Editing a nanobody against a HIT domain-containing protein

The target is a HIT domain-containing protein from Methanomicrobiales: MLLANDLAYARFDLYPVSPGHLLLIPFRHVASFFEATEAEQAALLSLVHDARRLLDERYAPDGYNIGVNIGAAAGQSVMHLHVHVIPRYVGDMEDPKGGVRGVIPGRRGY

The starting nanobody, numbered sequentially like the target: QVQLVESGGSLVQPGGSLRLSCAASGRTISDLSIGWFRQAPGKEREFVAAIILKLDRTNYADSAKGRFTLSRDNTKNTVYLQMNSLKPDDTAVYYCAATEYNTYSAREDKYDYWGQGTQVTVSS

Predicted complex (target, then binder):
């Protein structure tokens, strides 16, 4: 395990969007962020901070996108909760404005 | 301590090709990320391309995409920038830069070590 606390752990995504793309996962098998306990949600948020420190040290990214896919309509394909931490680098795409709004590509801009 | 020496800069005609070399010493390139930057007369230095050698992941500036390609030779501890379809706007001093971070950021301040540069001139 790359990082862990009492209720969650981190690993690299097997199909990374960017260098250093991490997945934060509760130990308990739960599919939705909304069905995670408050303690599990707090553990996942604490792990986000640990992930950022590790990624800053190893990858020196220029920014981050953080998100969760909940349900098939949002693209969830594995029914075990994953919090994505995706490092971003200047130049990794032509026009990154909008960030996570790009989950619907034609609606990213504003 | 990492030292970088660029070579391969030359005068070429428009549409021609050149291969630049960035030879590293002090560390194996497998532990580095290498970026190429260029500076034309009277302009600020700009990003061209970068590679994270450990991950074999690359980032190309829009001006380089489709024309320039990064490659490496681990036995010579060298990264190459193959430049095809050269245009007069590609005239610049080309610098390689390195960092121990696994980054391919286009920001100059992410790179700790710099070479002295090699001149590329594209003219008829």
């Amino acid at each position: 395990m790359l990082l862990a606390n009492d209720l969650a752990y981190a690993r690299f995504d097997l199909y990374p969007v960017s260098p250093g793309h991490l997945l934060l996962i509760p130990f308990r098998h739960v599919a939705s962020f909304f069905e995670a306990t408050e303690a599990e949600q707090a553990a996942l948020l604490s792990l986000v901070h640990d992930a950022r420190r590790l990624l800053d040290e190893r990858y020196a990214p220029d920014g981050y996108n953080i998100g969760v896919n909940i349900g098939a309509a949002a693209g969830q394909s594995v029914m075990h909760l994953h919090v994505h931490v995706i490092p971003r680098y200047v130049g990794d795409m032509e026009d990154p404005k909008g960030g996570v709004r790009g989950v619907i590509p034609g609606r990213r801009g504003y | 301590q990492v030292q970088l020496v660029e070579s391969g800069g030359s005068l070429v005609q428009p549409g021609g090709s050149l291969r630049l070399s960035c030879a590293a010493s002090g560390r194996t390139i497998s532990d580095l990320s290498i970026g190429w930057f260029r500076q034309a007369p009277g302009k600020e230095r700009e990003f061209v391309a970068a590679i994270i050698l450990k991950l074999d992941r690359t980032n190309y500036a829009d001006s380089a995409k489709g024309r320039f390609t990064l490659s490496r030779d681990n036995t010579k501890n060298t990264v190459y920038l193959q430049m095809n379809s050269l245009k007069p706007d590609d005239t610049a001093v080309y610098y390689c830069a390195a960092t121990e971070y696994n980054t391919y950021s286009a920001r100059e301040d992410k790179y700790d070590y710099w070479g002295q540069g090699t001149q590329v001139t594209v003219s008829s």

None of these binders has been made or tested; all structures and binding effects are predictions.

Problem. Binder Y104 rests against target P19 and Y89. Could Y104N give a tighter hold?

Solution. No, the predicted hold is far looser, with no reliable placement on the target. Small, polar asparagine probably cannot cover those two rings.

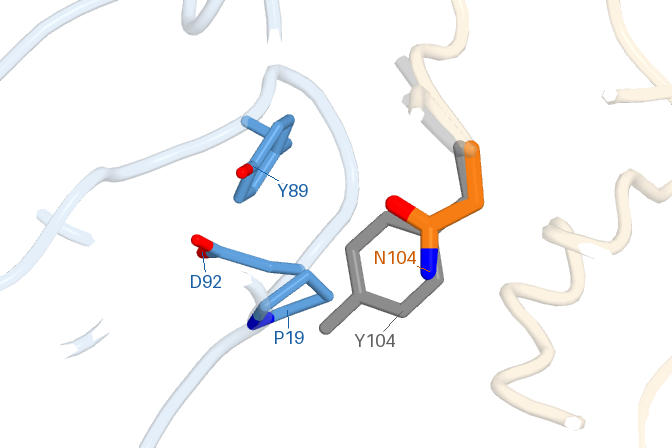
Y104N overlaid on the parent pose near target P19, Y89 and D92, with the old side chain gray, the new orange and the target blue. Here and below, any dashes link polar atoms that lie close in one sampled model; the text counts only contacts that most of the models share.

Problem. Binder A106 touches target V90, and their backbones share a hydrogen bond. Tell me if A106V compromises binding.

Solution. Yes, predicted binding suffers. Valine keeps both contacts and reaches target G91, but binder R107 no longer nestles against target D62. The added bulk may nudge the loop.

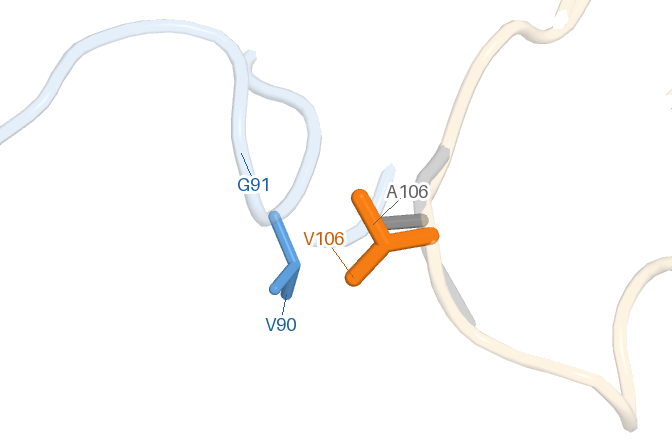
A106V beside target V90 and G91.

Problem. Suppose we drop Y104H, which puts histidine in place of the tyrosine against target P19 and Y89. Would we miss a better binder?

Solution. No, predicted binding declines sharply, and the complex becomes uncertain. A smaller, more polar ring seems a poor substitute for tyrosine's broad face.

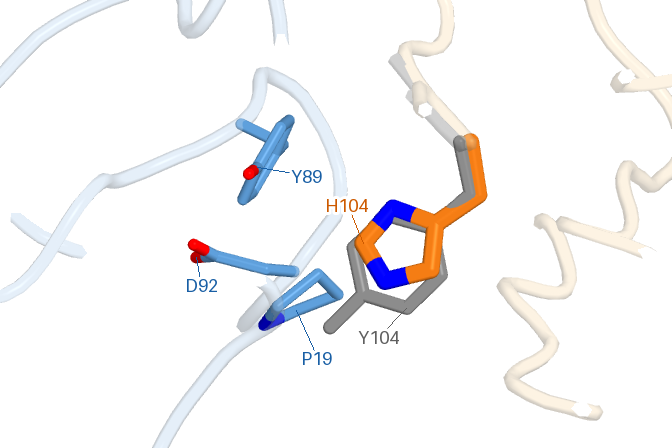
Y104H overlaid on the parent pose near target P19, Y89 and D92.

Problem. Binder L55 touches target Y59, while binder N59 grazes target V90 to D92. Binder T103 and S105 both touch target Y89, and hydrogen-bond to the target's Y59 backbone and D62 respectively. Do L55W, N59T, T103A and S105D together undermine the parent sequence?

Solution. Yes, severely, in the prediction, and no dependable pose emerges. S105D could repel target D62, but no single edit can be blamed.

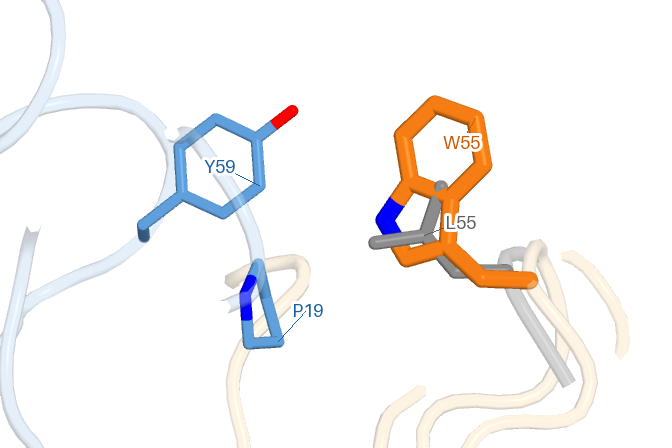
L55W overlaid on the parent pose near target P19 and Y59.

Problem. Binder R107 lies against target V90 and D62, forming a salt bridge with the latter. Is R107I a gain-of-affinity substitution?

Solution. No, predicted affinity falls steeply, leaving no trustworthy pose. Isoleucine removes the charge but also branches next to the backbone, so its shape may be the trouble.

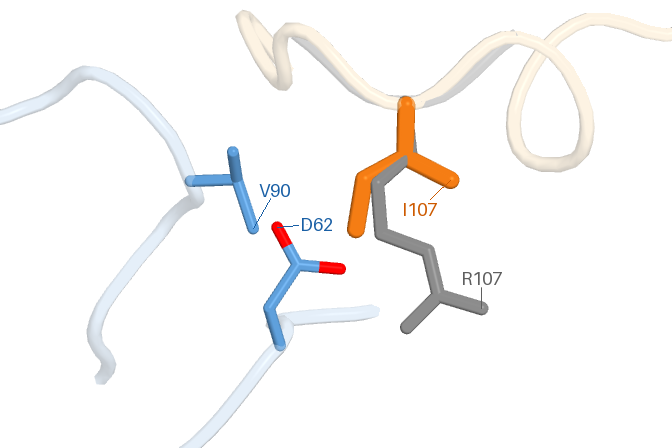
R107I overlaid on the parent pose near target D62 and V90.

Problem. Binder R57 skims target P16 to P19, and binder T103, Y104 and S105 gather around target Y89. Is the mutant with R57F, T103V, Y104H and S105K a stronger binder than the parent sequence?

Solution. No, it is predicted to be far weaker, with its placement unresolved. Y104H does that alone, so we learn little about its companions.

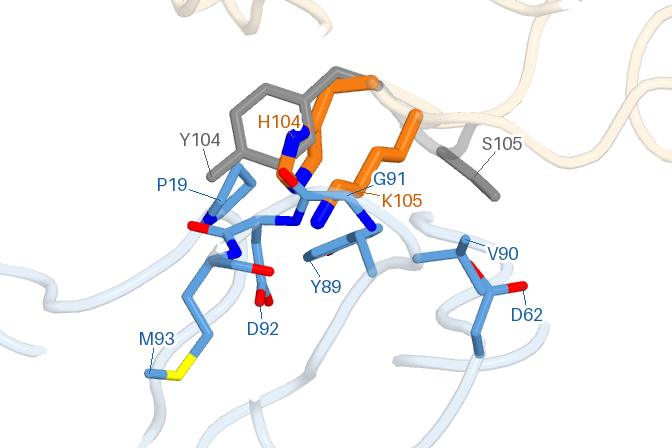
Y104H and S105K overlaid on the parent pose near target P19, D62 and Y89 to M93.

Problem. Return to binder A106, backbone to backbone with target V90. Could A106Y tighten the hold?

Solution. No, the modelled hold is much looser, and the binder finds no clear seat. Valine costs something and tyrosine more, suggesting that room here is scarce.

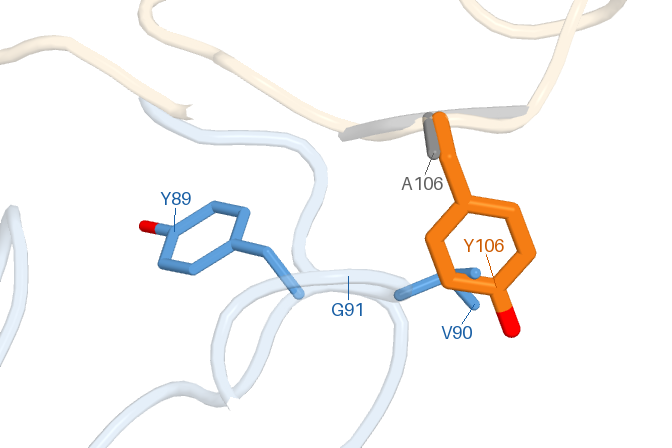
A106Y overlaid on the parent pose near target Y89, V90 and G91.

Problem. Binder D109 has no lasting contact with the target. Tell me if D109S compromises binding.

Solution. Yes, predicted binding is badly compromised and the pose is doubtful. The contacts don't explain this; perhaps the acid helps shape CDR3, the binder's third variable loop.

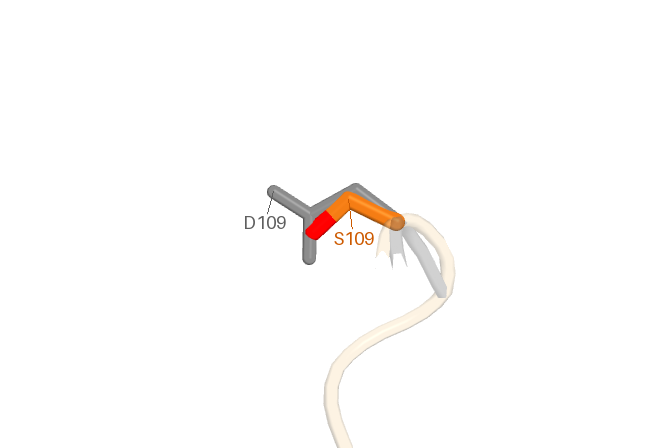
D109S overlaid on the parent pose, with no target residue close enough to draw.

Problem. Binder S105 hydrogen-bonds to target D62 and touches target Y89. Would leaving out S105W mean missing a better binder?

Solution. No, expected binding drops heavily, with no convincing arrangement. Tryptophan removes the hydroxyl and probably crowds a space suited to serine.

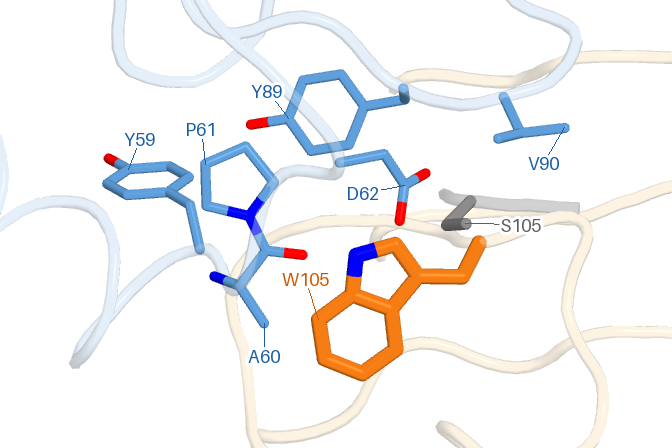
S105W overlaid on the parent pose near target Y59 to D62, Y89 and V90.

Problem. Binder Y101 leans on target E57 and A60, while binder R107 touches target V90 and pairs with target D62. Do Y101R and R107L undermine what the parent sequence does well?

Solution. No, they improve predicted binding, and this mutant becomes the parent sequence. R101 keeps the A60 contact, and L107 lies against D62 and V90. Binder N59 gains target G91, while binder S105 loses target Y89. The salt bridge from 107 is thus dispensable here, and leucine may fit where isoleucine cannot. Arginine may suit the nearby acidic target residues, but neither edit can be credited separately.

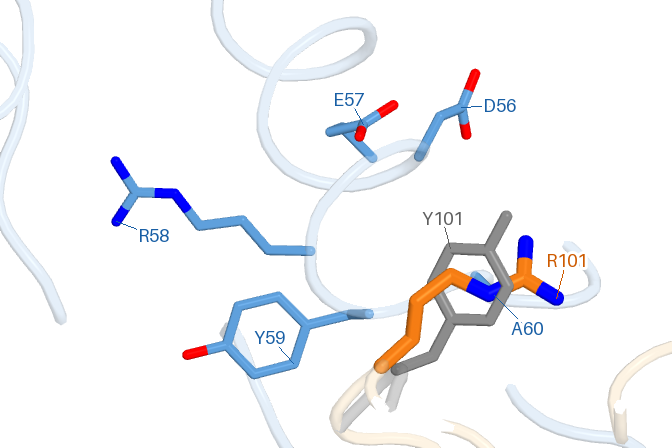
Y101R beside target D56, E57, R58, Y59 and A60.

Problem. In the new parent sequence, binder L55 touches target P19. Is L55V a gain-of-affinity substitution?

Solution. No, it greatly reduces computed affinity. Valine makes no steady contact with the target, presumably because it lacks leucine's reach.

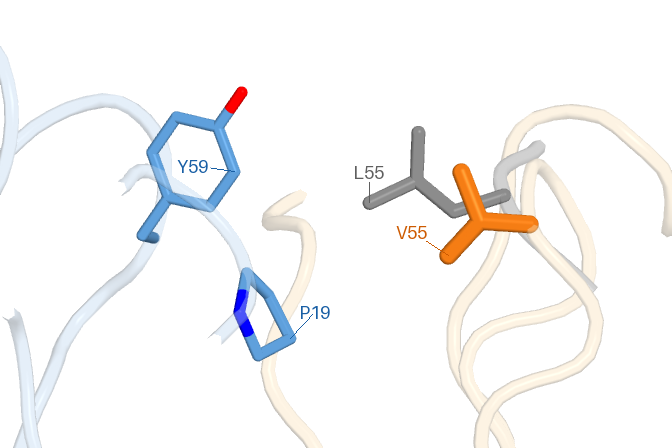
L55V near target P19 and Y59.

Problem. Binder L55 meets target P19, and binder R101 meets target A60. Is the mutant with L55I and R101D stronger than the parent sequence?

Solution. No, it is predicted to be much weaker and cannot be placed with confidence. Isoleucine branches early, like valine, and aspartate brings negative charge near target E57; either could be responsible.

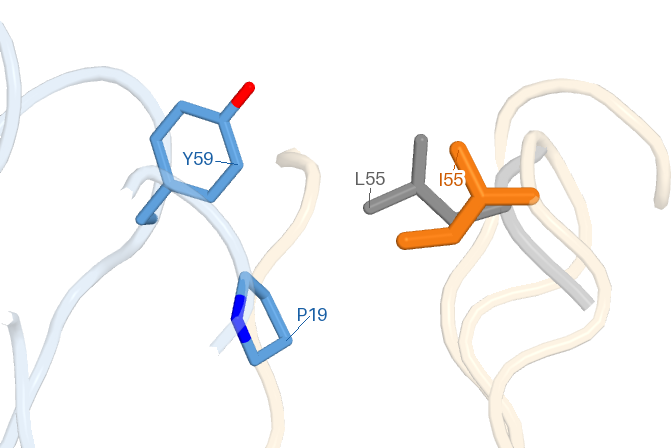
L55I overlaid on the parent pose near target P19 and Y59.

Problem. Binder N59 now hydrogen-bonds to the backbone of target V90 and touches target G91. Could N59D tighten the hold?

Solution. No, the predicted hold loosens greatly, and no clear pose remains. Aspartate has asparagine's shape but cannot donate a side-chain hydrogen bond, and target D92 may repel it.

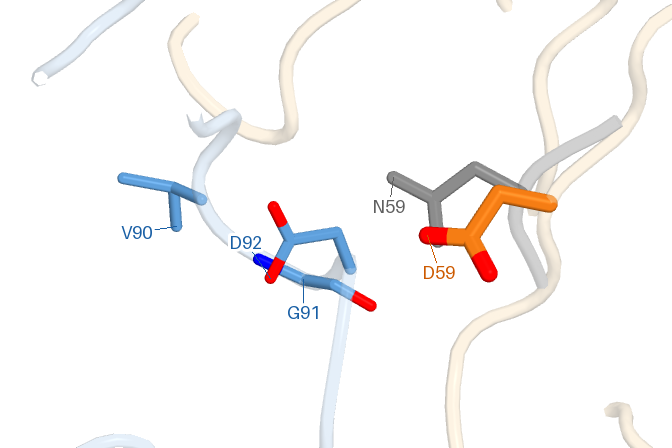
N59D overlaid on the parent pose near target V90, G91 and D92.

Problem. Binder I52 and L55 touch target P19. Binder N102 touches target Y59 and bonds backbone to backbone with target R58. Binder K110 hydrogen-bonds to the backbone of target A60 and P61 and forms a salt bridge with target D62. Tell me if I52Y, L55W, N102E and K110L together compromise binding.

Solution. Yes, predicted binding deteriorates sharply, with no settled placement. Leucine cannot make lysine's polar bonds, and two large rings may crowd P19, though these effects are inseparable here.

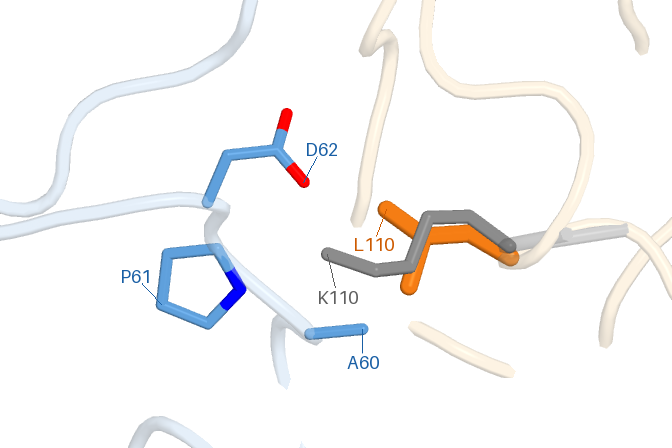
K110L overlaid on the parent pose near target A60, P61 and D62.

Problem. Binder S105 still hydrogen-bonds to target D62. If we set S105I aside, do we miss a better binder?

Solution. No, predicted binding declines steeply and the pose is unreliable. Like tryptophan, isoleucine adds bulk and removes the hydroxyl, which suggests a need for something small and polar.

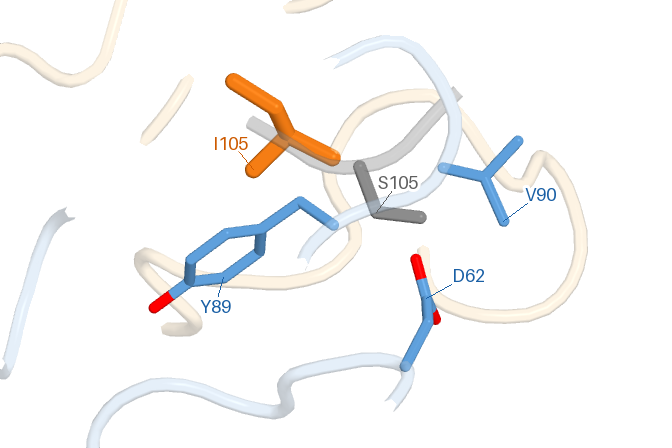
S105I overlaid on the parent pose near target D62, Y89 and V90.

Problem. Binder R101, N102, T103 and K110 line the target from R58 to D62, with T103 also touching target Y89. Do R101I, N102V, T103S and K110L undermine the parent sequence?

Solution. Yes, the computed loss is large, and the complex is poorly defined. K110L is again a suspect, since it removes bonds to target A60, P61 and D62, but it is never tried alone.

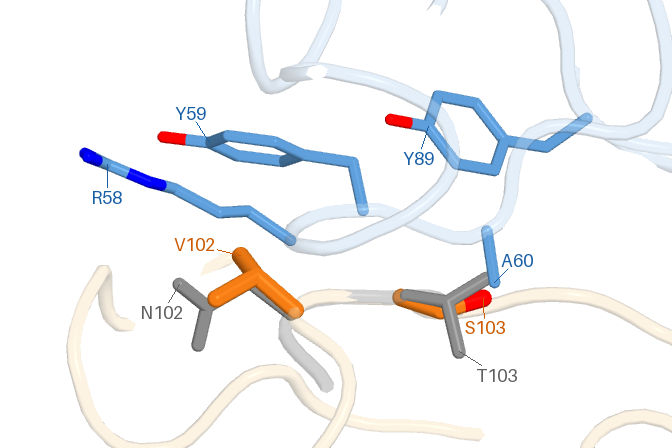
N102V and T103S overlaid on the parent pose near target R58, Y59, A60 and Y89.

Problem. Binder N102 touches target Y59 and shares a backbone hydrogen bond with target R58. Is N102Y a gain-of-affinity substitution?

Solution. Yes, predicted affinity improves, and the edit joins the parent sequence. Both contacts survive, and binder R101 now touches R58 too. The backbone bond needs no particular side chain, and a ring probably offers Y59 more surface.

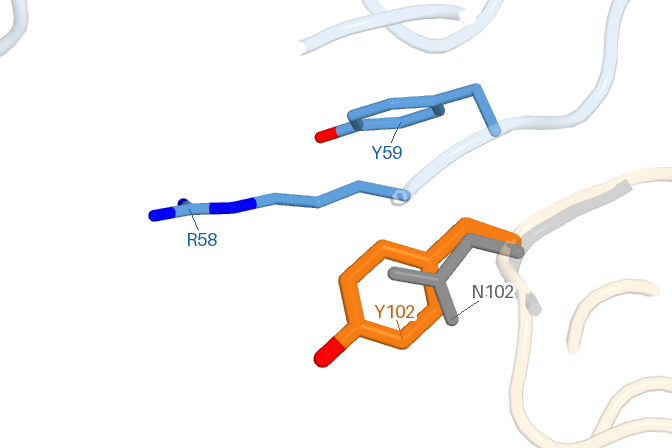
N102Y beside target R58 and Y59.

Problem. Binder I52 rests on target P19. Is the I52V mutant a stronger binder than the parent sequence?

Solution. Yes, it is predicted to be stronger, and we carry it forward. Valine only brushes P19, but binder R57 gains a hydrogen bond to the backbone of target P16. Trimming the side chain may let the binder's CDR2 loop settle closer.

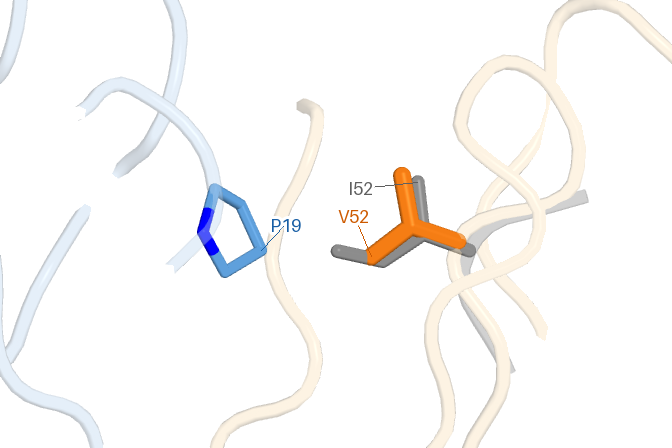
I52V near target P19.

Problem. Binder R57 now hydrogen-bonds to the backbone of target P16 and V17, while binder K54, D56 and D109 make no steady contact. Could K54S, D56G, R57F and D109E together give a tighter hold?

Solution. Yes, the predicted hold is tighter, and all four are kept. F57 trades the hydrogen bonds for contact along target P16, V17, S18 and P19, a largely nonpolar stretch that plausibly suits a ring. The other three remain off the target, with E109 preserving the negative charge. Their shares of the gain are unknown.

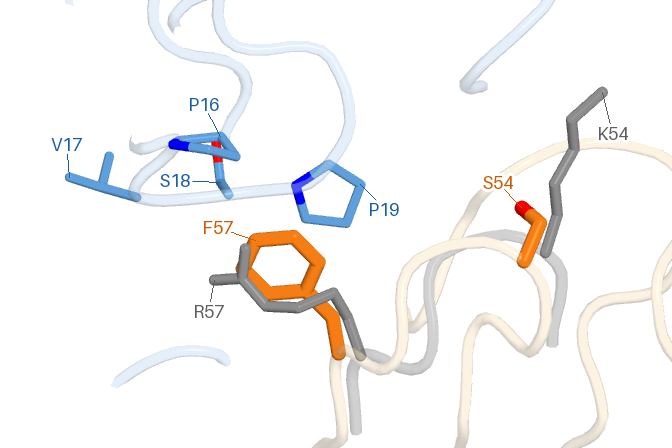
R57F and K54S, shown with target P16, V17, S18 and P19.

This mutant is the best overall, with a confidently modelled interface and far better predicted binding than the start: QVQLVESGGSLVQPGGSLRLSCAASGRTISDLSIGWFRQAPGKEREFVAAIVLSLGFTNYADSAKGRFTLSRDNTKNTVYLQMNSLKPDDTAVYYCAATERYTYSALEEKYDYWGQGTQVTVSS

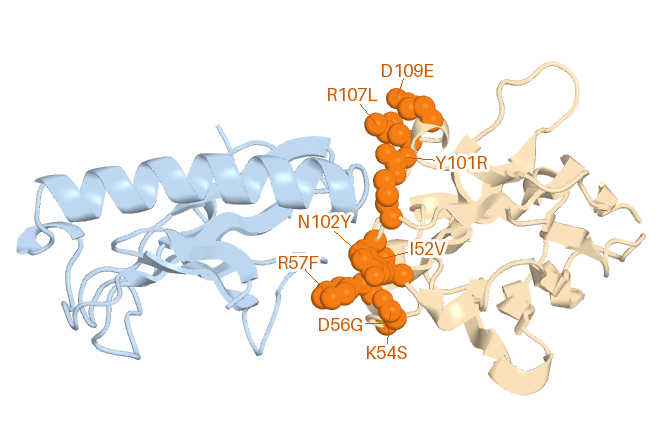
The final complex, with the target pale blue, the binder pale orange and the side chains changed from the start as orange spheres.

So what does this target want? Along its P16 to P19 loop, the predictions favor nonpolar cover from the binder: leucine at 55, valine at 52 and, with its accompanying edits, phenylalanine at 57. Binder 104 does best as tyrosine, spanning target P19 and Y89, with T103 alongside.

At the target's helix end, R58 and Y59, they favor tyrosine at binder 102, next to an arginine at 101 that arrives together with leucine at 107. Target D62 is met by the small hydroxyl of binder S105 and the charge of binder K110, although that lysine's importance is inferred rather than isolated. Target V90 suits a small alanine at binder 106, a hydrogen-bond donor at binder 59 and that leucine at 107.

In the binder, the predictions argue against smaller polar residues at 104, bulk at 105 or 106, early branching at 55 or 107, and an acid at 59. They also favor keeping an acid at 109, even though it makes no steady contact with the target.